The target is the flagellar protein FlgN from Bacillaceae.

Target sequence: MSAQPIIEALEQLIKLHQGFNKLASKKKNIIIEGDTDALTALLMDEQKYVKAISQIENKRQEAVQTFLNSQQNATFDQVMEEASSFEAEILQRLKMELLEEVTQLKEQNEFNQQLLVQSLQFVNLSLDVLRPQDRNYNYGNEQAPKQSISMFDSKA

Starting binder sequence: MERLLEVFDRIERFIRRRRRRSPDSPDGPDDPPDERRRALEVMAEFLEMVLEYMEALQEYLTRMEELL

Folding the sequences together gives this model.
Amino acid sequence: MSAQPIIEALEQLIKLHQGFNKLASKKKNIIIEGDTDALTALLMDEQKYVKAISQIENKRQEAVQTFLNSQQNATFDQVMEEASSFEAEILQRLKMELLEEVTQLKEQNEFNQQLLVQSLQFVNLSLDVLRPQDRNYNYGNEQAPKQSISMFDSKA
Amino acid sequence: MERLLEVFDRIERFIRRRRRRSPDSPDGPDDPPDERRRALEVMAEFLEMVLEYMEALQEYLTRMEELL
């Protein structure tokens, strides 16, 4: 039984994650600039990658089940044990390439999350200033914020 | 993966709903401060959903690292 369908799925997953990494790098800049329309458009592009990755991952799982003649979730190591020496070398290289892209995307996504949390905090602070209140305002104790620039608020 | 797709479906529906908002209020129901507050509320809701998506993406990526 050939591992070629597994190899093809891994190659496609690598390409998809490479494209996703490019979008994640753009997302960083879009969040910094506070461009809501660009963020929306970028998220729609990311949705296409998520859908494609889901489809290819399903194909990969089916190919692995066929290759191992197994209905269970199989590990990458089990595939390596059954593959020819030639196919195993290819599979190992593709595994490392995919892992590199996944790790890079994970690091970029974590950074982008921190940026977005900061933006949300500024929006929530702005909402607190605008919220109607019944309770007594403390006398004259206005501590104006030292920096009040929201990334999304200042770049519009 | 299914979690990622579900969060995106909510984001897409949210975006479509926002595009239709203006026919709802032909005579401008709020003063500028109320309109700004409402816009910020919409923005906060949007950013919260995007953050939820990014958290789901982080979970997917962590699982892929473990699988590989």

Every structure and outcome here is a computed prediction, and none is a laboratory measurement.

## Candidate 1

Is S22R/A39F an upgrade on the starting binder? No, it is predicted to be more of a sidegrade. Neither binder position, 22 in a loop or 39 in helix 2, keeps in touch with the target before or after substitution. The added charge and aromatic ring apparently find no partner, and the starting design remains the current lead.

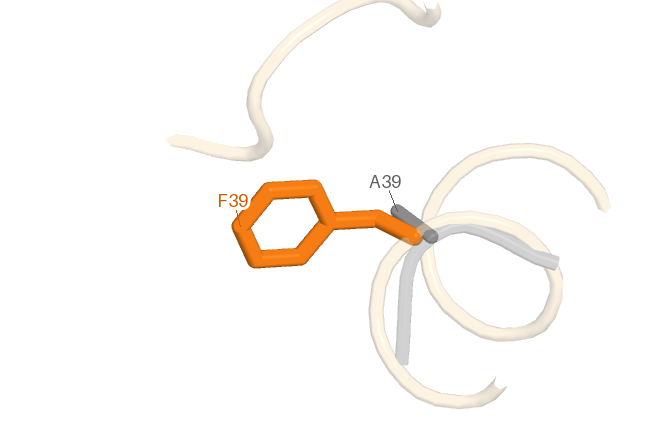
The binder's A39F is shown with the old side chain gray and the new one orange; target residues, blue in the close-ups, are too distant to appear here. Throughout, dashed lines are the polar contacts of just the one model drawn; the description keeps to bonds found in a majority of the models.

## Candidate 2

Which word fits the predicted binding of R36P/E48Q/E65S/L68I, stronger or weaker? Neither; it is about equal. In helix 2, P36 gives up target L130, Q48 only brushes target L120, and S65 loses glutamate's hydrogen bond to target T103 and salt bridge to K106. At the binder's tail, I68 preserves the contacts with target K95, L98 and L99. The lost interactions seem dispensable, but the current lead stays.

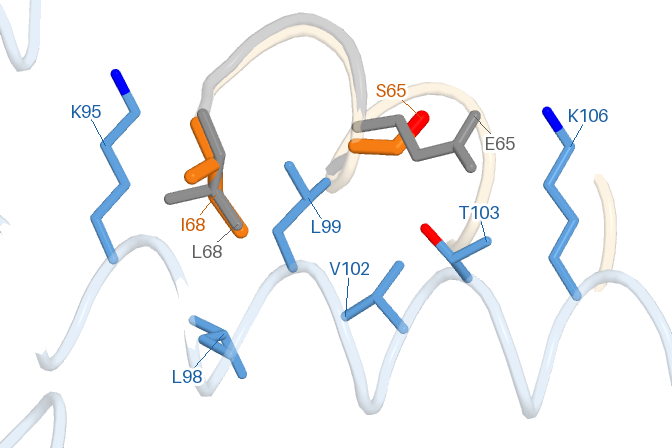
L68I and E65S are shown with target K95, L98, L99, V102, T103 and K106.

## Candidate 3

Should R37I/M64L be avoided? Not necessarily; the prediction is neutral. The binder's I37 still rests against target L130 and adds R131, which also forms a salt bridge with binder E41. Near the other end of helix 2, L64 covers target V102 as methionine did. Both new side chains probably supply the nonpolar surface these spots need, without enough gain to be carried forward.

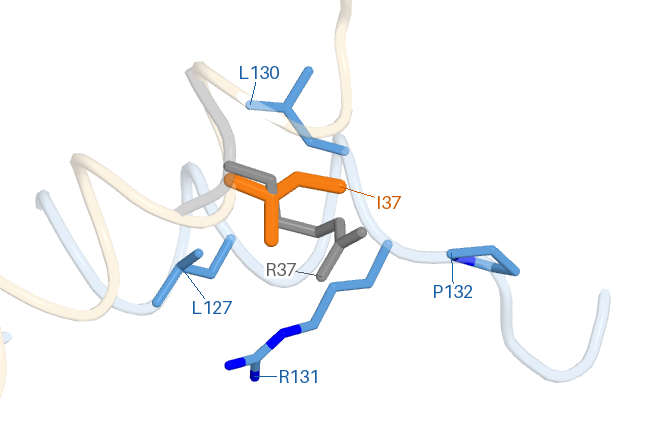
R37I is shown beside target L127, L130, R131 and P132.

## Candidate 4

Will the target be bound less tightly after E12L/L47M/E55S/Q58Y? No, about equally tightly, according to the model. In helix 1, L12 settles against target M44. The binder's M47 keeps target L116, S119 and L120 while trading F152 for V123, and position 55 still only grazes target Q113. Y58 lies against target K106 and E110 but loses glutamine's hydrogen bonds. Gains and losses may cancel, and the current lead is unchanged.

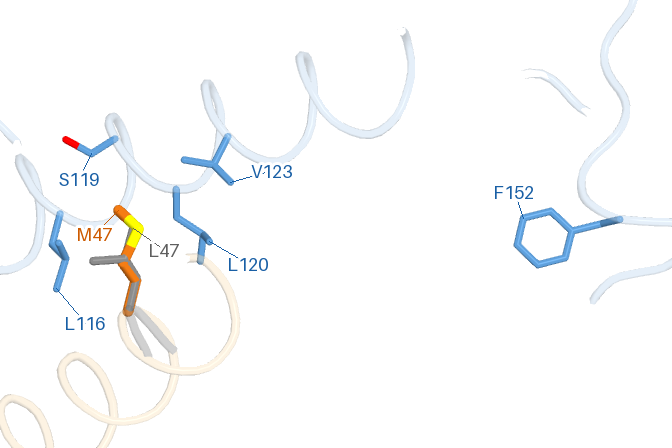
L47M is shown among target L116, S119, L120, V123 and F152.

## Candidate 5

Does L47S/L51V count as an upgrade? No, the model sees a sidegrade. Both substitutions shorten side chains in the middle of helix 2. Of leucine's partners, S47 retains only target L120, while V51 holds target L116 and V117 but lets go of Q113. The contacts do not explain why this thinner packing costs so little. Neither substitution is kept.

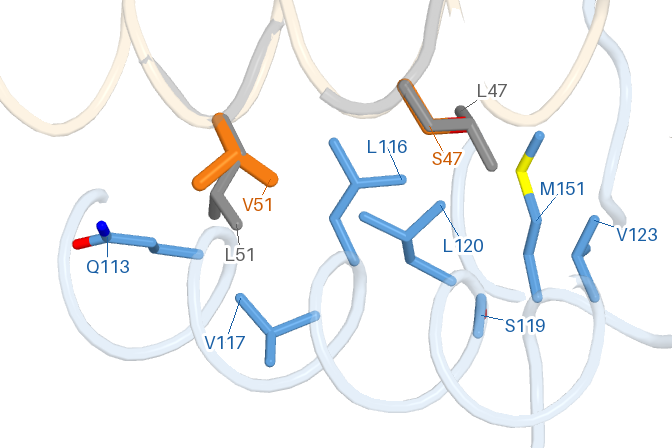
L47S and L51V are shown near target Q113, L116, V117, S119, L120 and V123.

## Candidate 6

Is F8L/Y53H predicted to bind more strongly or more weakly? More strongly. The binder's F8, in helix 1, and Y53, in helix 2, both pressed against target L43 and E46. L8 now meets target Q47 and V50, while H53 leaves L43 but preserves the hydrogen bond to E46. Binder E12 also gains target M44.

Two large rings may have crowded this patch, so that smaller side chains let the helices settle. Neither substitution can be credited alone, and together they become the current lead.

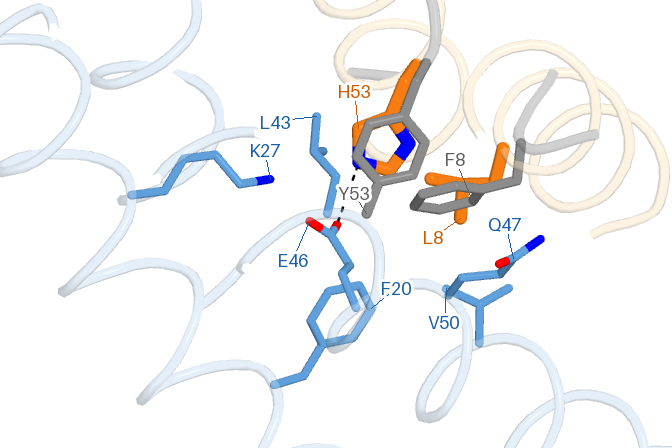
F8L and Y53H are shown with target K27, L43, E46, Q47 and V50.

## Candidate 7

Is L5V/L8M something to avoid? Not necessarily; its computed effect is neutral. The shorter V5 loses the binder's snug fit against target V50 and K51. Flexible M8 spreads across target L43, E46, Q47 and V50, and binder D9 picks up a salt bridge to target K51. Helix 1 seems to exchange one set of contacts for another, so candidate 6 remains the current lead.

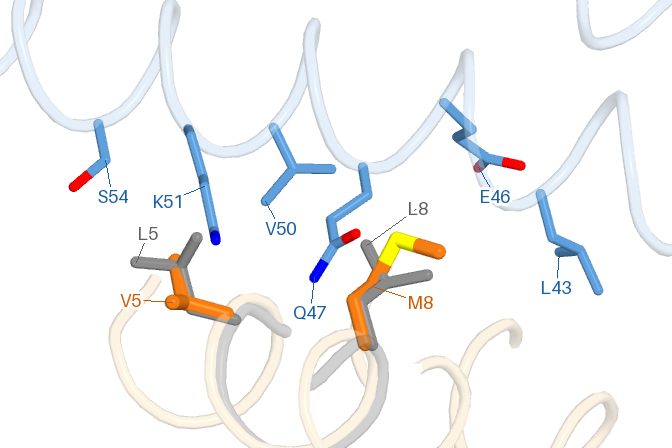
L8M and L5V are shown against target L43, E46, Q47, V50, K51 and S54.

## Candidate 8

Does L8M/D34R/L47F/M54F loosen the predicted hold on the target? No, it is about as tight. The binder's M8 again reaches target L43 and E46, while position 34 stays clear of the interface. F47 adds target L116 and V123 to leucine's S119 and L120, and F54 extends methionine's footprint to target I31. Both rings appear to fit, yet the wider coverage brings no advantage and the current lead stands.

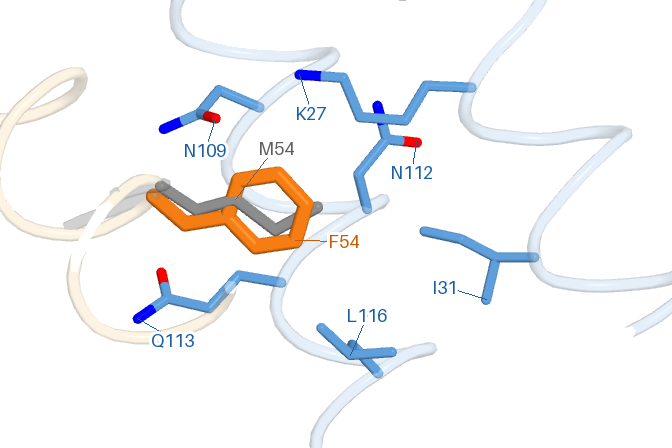
M54F is shown among target K27, I31, N109, N112, Q113 and L116.

## Candidate 9

Is R37I/H53Q an upgrade? No, another predicted sidegrade. The binder's I37 replaces arginine's hydrogen bond to the backbone of target L130 with side-chain packing, and binder E41 again pairs with target R131. Q53 hydrogen-bonds to target K27 as well as E46, plausibly because its amide can both accept and donate. That good chemical match is not enough here to displace the current lead.

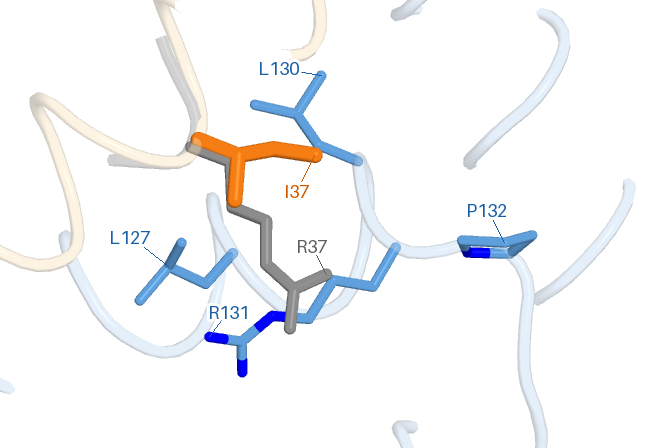
R37I is shown next to target L127, L130, R131 and P132.

## Candidate 10

Which describes the modelled binding of E48I/M54W/Q58D/Y60T, stronger or weaker? Much weaker, and the binder shifts on the target. I48 keeps target L120, but bulky W54 loses methionine's contacts with target K27, N112 and L116. D58 abandons hydrogen bonds to target N109 and E110 and puts a negative charge beside E110. T60 no longer reaches target H17, which tyrosine hydrogen-bonded.

Binder L5 and L8 also slip off target V50. Poor fit, repulsion and lost hydrogen bonds could all contribute, and the candidate is dropped.

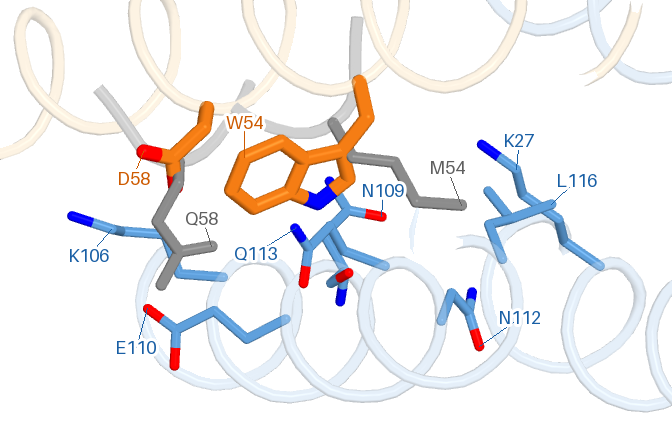
M54W and Q58D are shown with target K27, K106, N109, E110, N112, Q113 and L116.

## Candidate 11

Should L51H/E55F/Q58E/Y60W be avoided? Yes, predicted binding drops. The binder's H51 keeps target L116 and V117 and adds Q113, which F55 merely skims. E58 hydrogen-bonds to target Q113 but, like aspartate before it, brings a like charge close to E110. W60 trades the hydrogen bond to target H17 for contact with V50 and I53, while binder L8 loses V50. Positions 58 and 60 are the likeliest causes, though neither is isolated. The current lead stays.

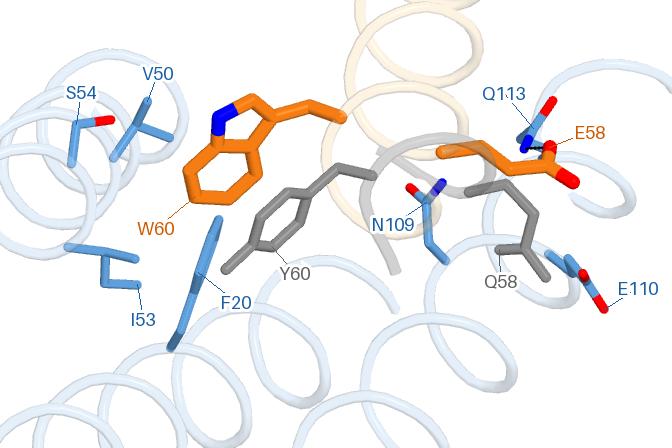
Q58E and Y60W are shown near target V50, I53, N109, E110 and Q113.

## Candidate 12

Will the target be held less tightly after L40P/E41R? No, it is expected to be held equally tightly. The binder's P40 keeps target L127 but releases V123 and S126, and R41 has only a glancing contact with L127. Proline usually disrupts helices, so its tolerance suggests that this early stretch of helix 2 carries little of the interface. The pair is not adopted.

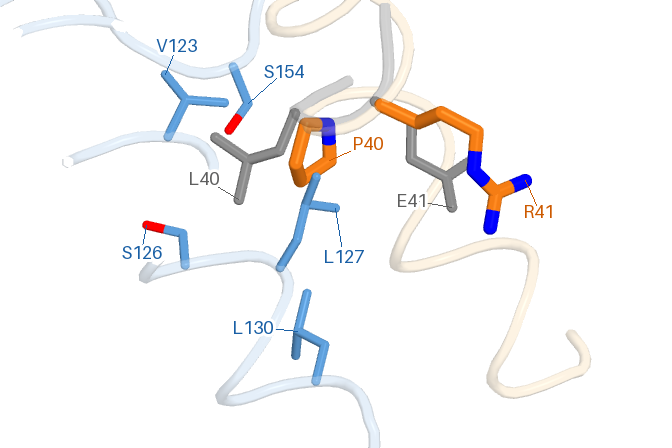
L40P and E41R are shown beside target V123, S126, L127 and L130.

## Candidate 13

Does E12Y/Y60W amount to an upgrade? No, a predicted downgrade. The binder's Y12 keeps glutamate's contacts with target M44 and Q47 and adds hydrogen bonding to the nearby target backbone. W60 once more leaves target H17 for V50 and I53, as binder L8 loses V50 and binder F46 and V50 lose target L43.

The repeat of candidate 11's pattern suggests that tryptophan disturbs the neighbouring packing, although Y12 cannot be cleared. Candidate 6 is still the current lead.

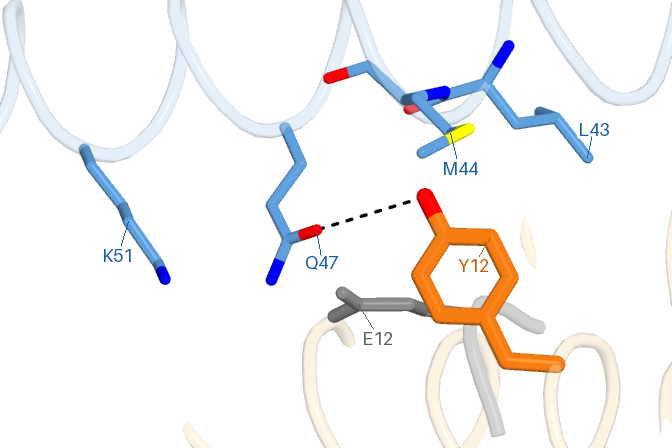
E12Y is shown with target L43, M44, Q47 and K51.

## Candidate 14

Is binding by D9R/L47E/L61F/T62K expected to be stronger or weaker? Far weaker. The model cannot place this binder reliably, so only the old contacts offer clues. Binder D9 just brushed target Q47. E47 puts a charge where leucine met target S119 and L120, F61 enlarges a side chain fitted against target V102, L105 and K106, and K62 replaces a hydrogen-bond partner of target K106 with a like charge. Any of these last three could be responsible, and nothing is carried forward.

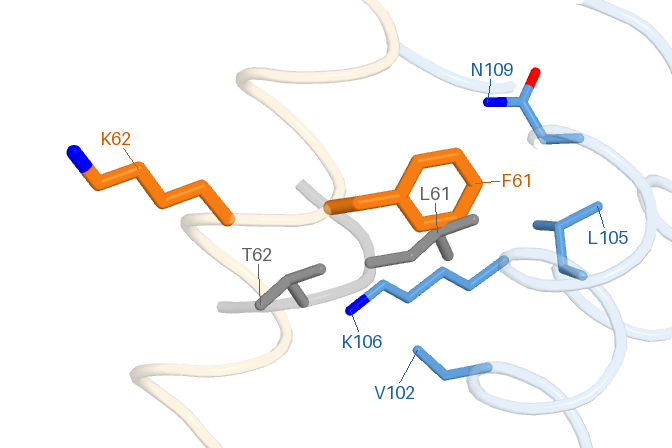
L61F and T62K are shown with target V102, L105, K106 and N109.

## Candidate 15

Should L8M/S25R/L47F/H53Q be avoided? No, it boosts predicted binding. The binder's M8 spans target L43, E46 and Q47, and F47 extends leucine's reach to target L116 and V123. Q53 hydrogen-bonds to both target K27 and E46, where histidine bonded only to E46. R25 sits in the loop, away from the target.

Each of the three interface substitutions has appeared in a neutral candidate, so the gain may depend on combining them, and an indirect role for R25 cannot be excluded. All four enter the current lead.

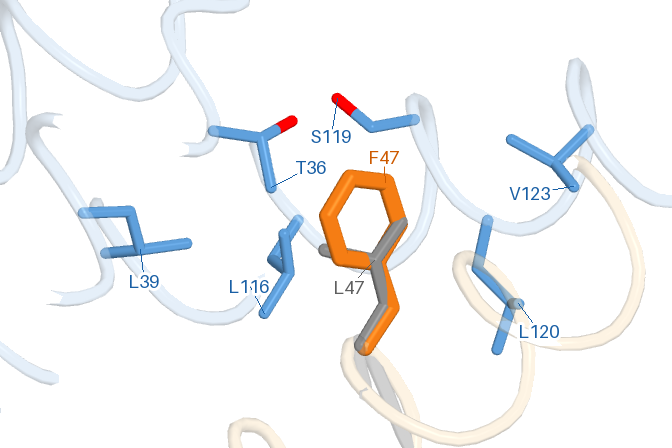
L47F is shown among target T36, L39, L116, S119, L120 and V123.

## Candidate 16

Will the target be bound less tightly after M54Y/L57Q/M64I/E65L? Yes, less tightly in the prediction. The binder's Y54 keeps methionine's neighbours but loses the backbone hydrogen bond to target N109. Q57 bonds to N109 instead, while setting a polar amide against target F20, where leucine was a natural match. I64 still covers target V102. L65 forfeits the polar links to target T103 and K106, and binder T62 loses its bond to K106 too.

Since candidate 2 tolerated losing E65, positions 54 and 57 look the more probable causes. The current lead is retained.

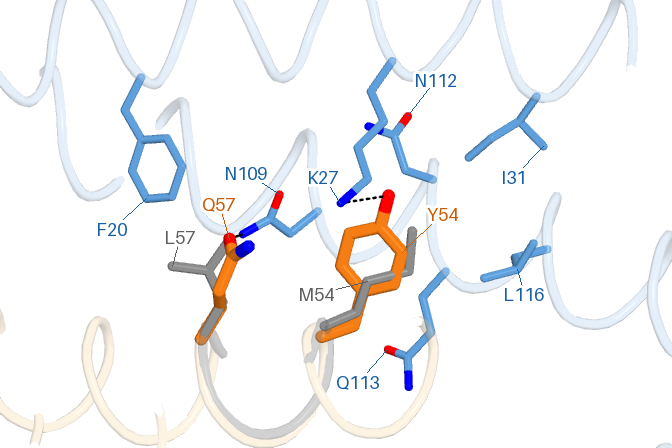
M54Y and L57Q are shown with target F20, K27, N109, N112, Q113 and L116.

## Candidate 17

Is F46L/Q58G/T62D/E65A an upgrade? No, it is modelled as a sidegrade. The binder's L46 only skims target T36, L39 and L43, though neighbouring F47 gains L39. G58 sheds glutamine's hydrogen bonds, and A65 loses the salt bridge to target K106, which D62 now supplies. Tolerance of glycine at 58 suggests that the acidic residues tried there did more harm by repulsion than by removing bonds. The current lead does not change.

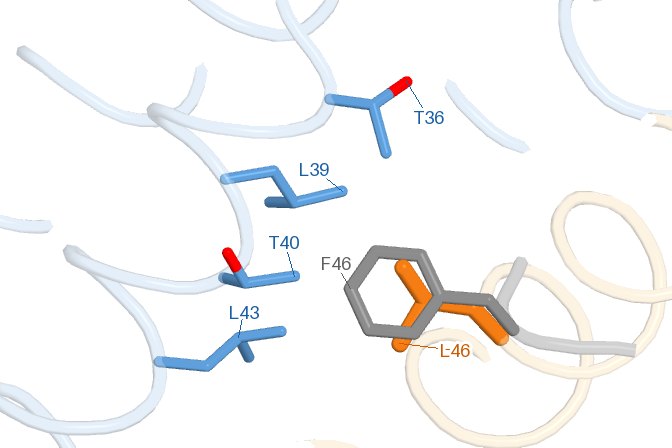
F46L is shown against target T36, L39, T40 and L43.

## Candidate 18

Which word suits the computed binding of L5V/E12G/P26V/F46L, stronger or weaker? Neither; it is roughly the same. The binder's V5 loosens contact with target V50 and K51, G12 loses the hydrogen bond to target Q47, and loop position 26 remains out of reach. L46 again makes only light contact. Binder M8 gains target V50 and F47 gains target L39, perhaps compensating. These substitutions are not kept.

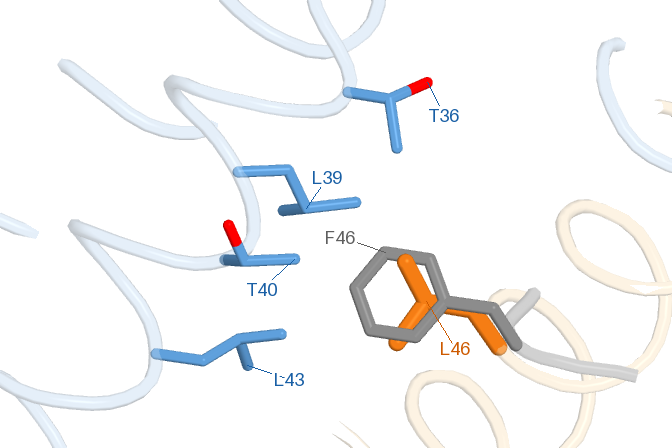
F46L is shown near target T36, L39, T40 and L43.

## What the predictions favor

The best design overall is candidate 15, which differs from the start by F8M/S25R/L47F/Y53Q. It has a confidently modelled interface and stronger predicted binding than the starting binder.

Final binder sequence: MERLLEVMDRIERFIRRRRRRSPDRPDGPDDPPDERRRALEVMAEFFEMVLEQMEALQEYLTRMEELL

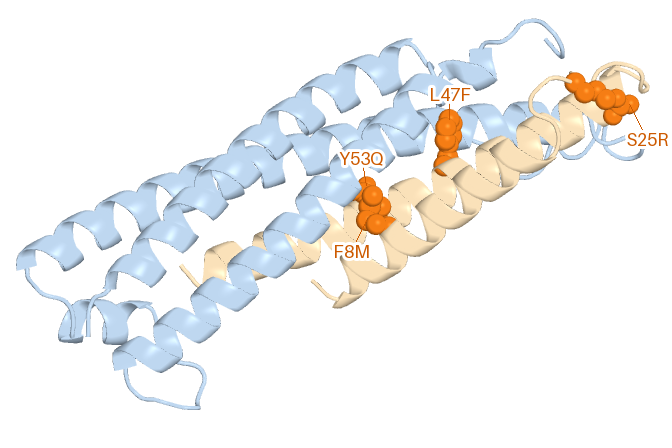
The whole final complex is shown with the target pale blue, the binder pale orange and the side chains that differ from the start as orange spheres.

The predictions favor a binder that lays nonpolar side chains along the target's helices, with polar groups placed to meet specific partners. The middle and later turns of helix 2 appear to carry most of the interface. Binder F47, V50 and L51 cover the target surface around L116, and M54, L57 and L61 continue past target N112, F20 and V102. Methionine or phenylalanine suits position 54, while leucine is the safest choice at 57 and 61.

Around target L43 and E46, the predictions favor leucine or methionine at binder position 8 together with histidine or glutamine at 53, rather than the original pair of large rings. They also favor keeping binder Y60, which hydrogen-bonds to target H17, and an uncharged residue at 58, beside target E110. The binder's loop, the start of helix 2 and position 65 are more forgiving.

The substitutions to avoid are those seen in candidates with weaker predicted binding, especially an acid at 47 or 58, tryptophan or tyrosine at 54, glutamine at 57, tryptophan or threonine at 60, phenylalanine at 61 and lysine at 62. Each came with other changes, so its individual cost remains an inference.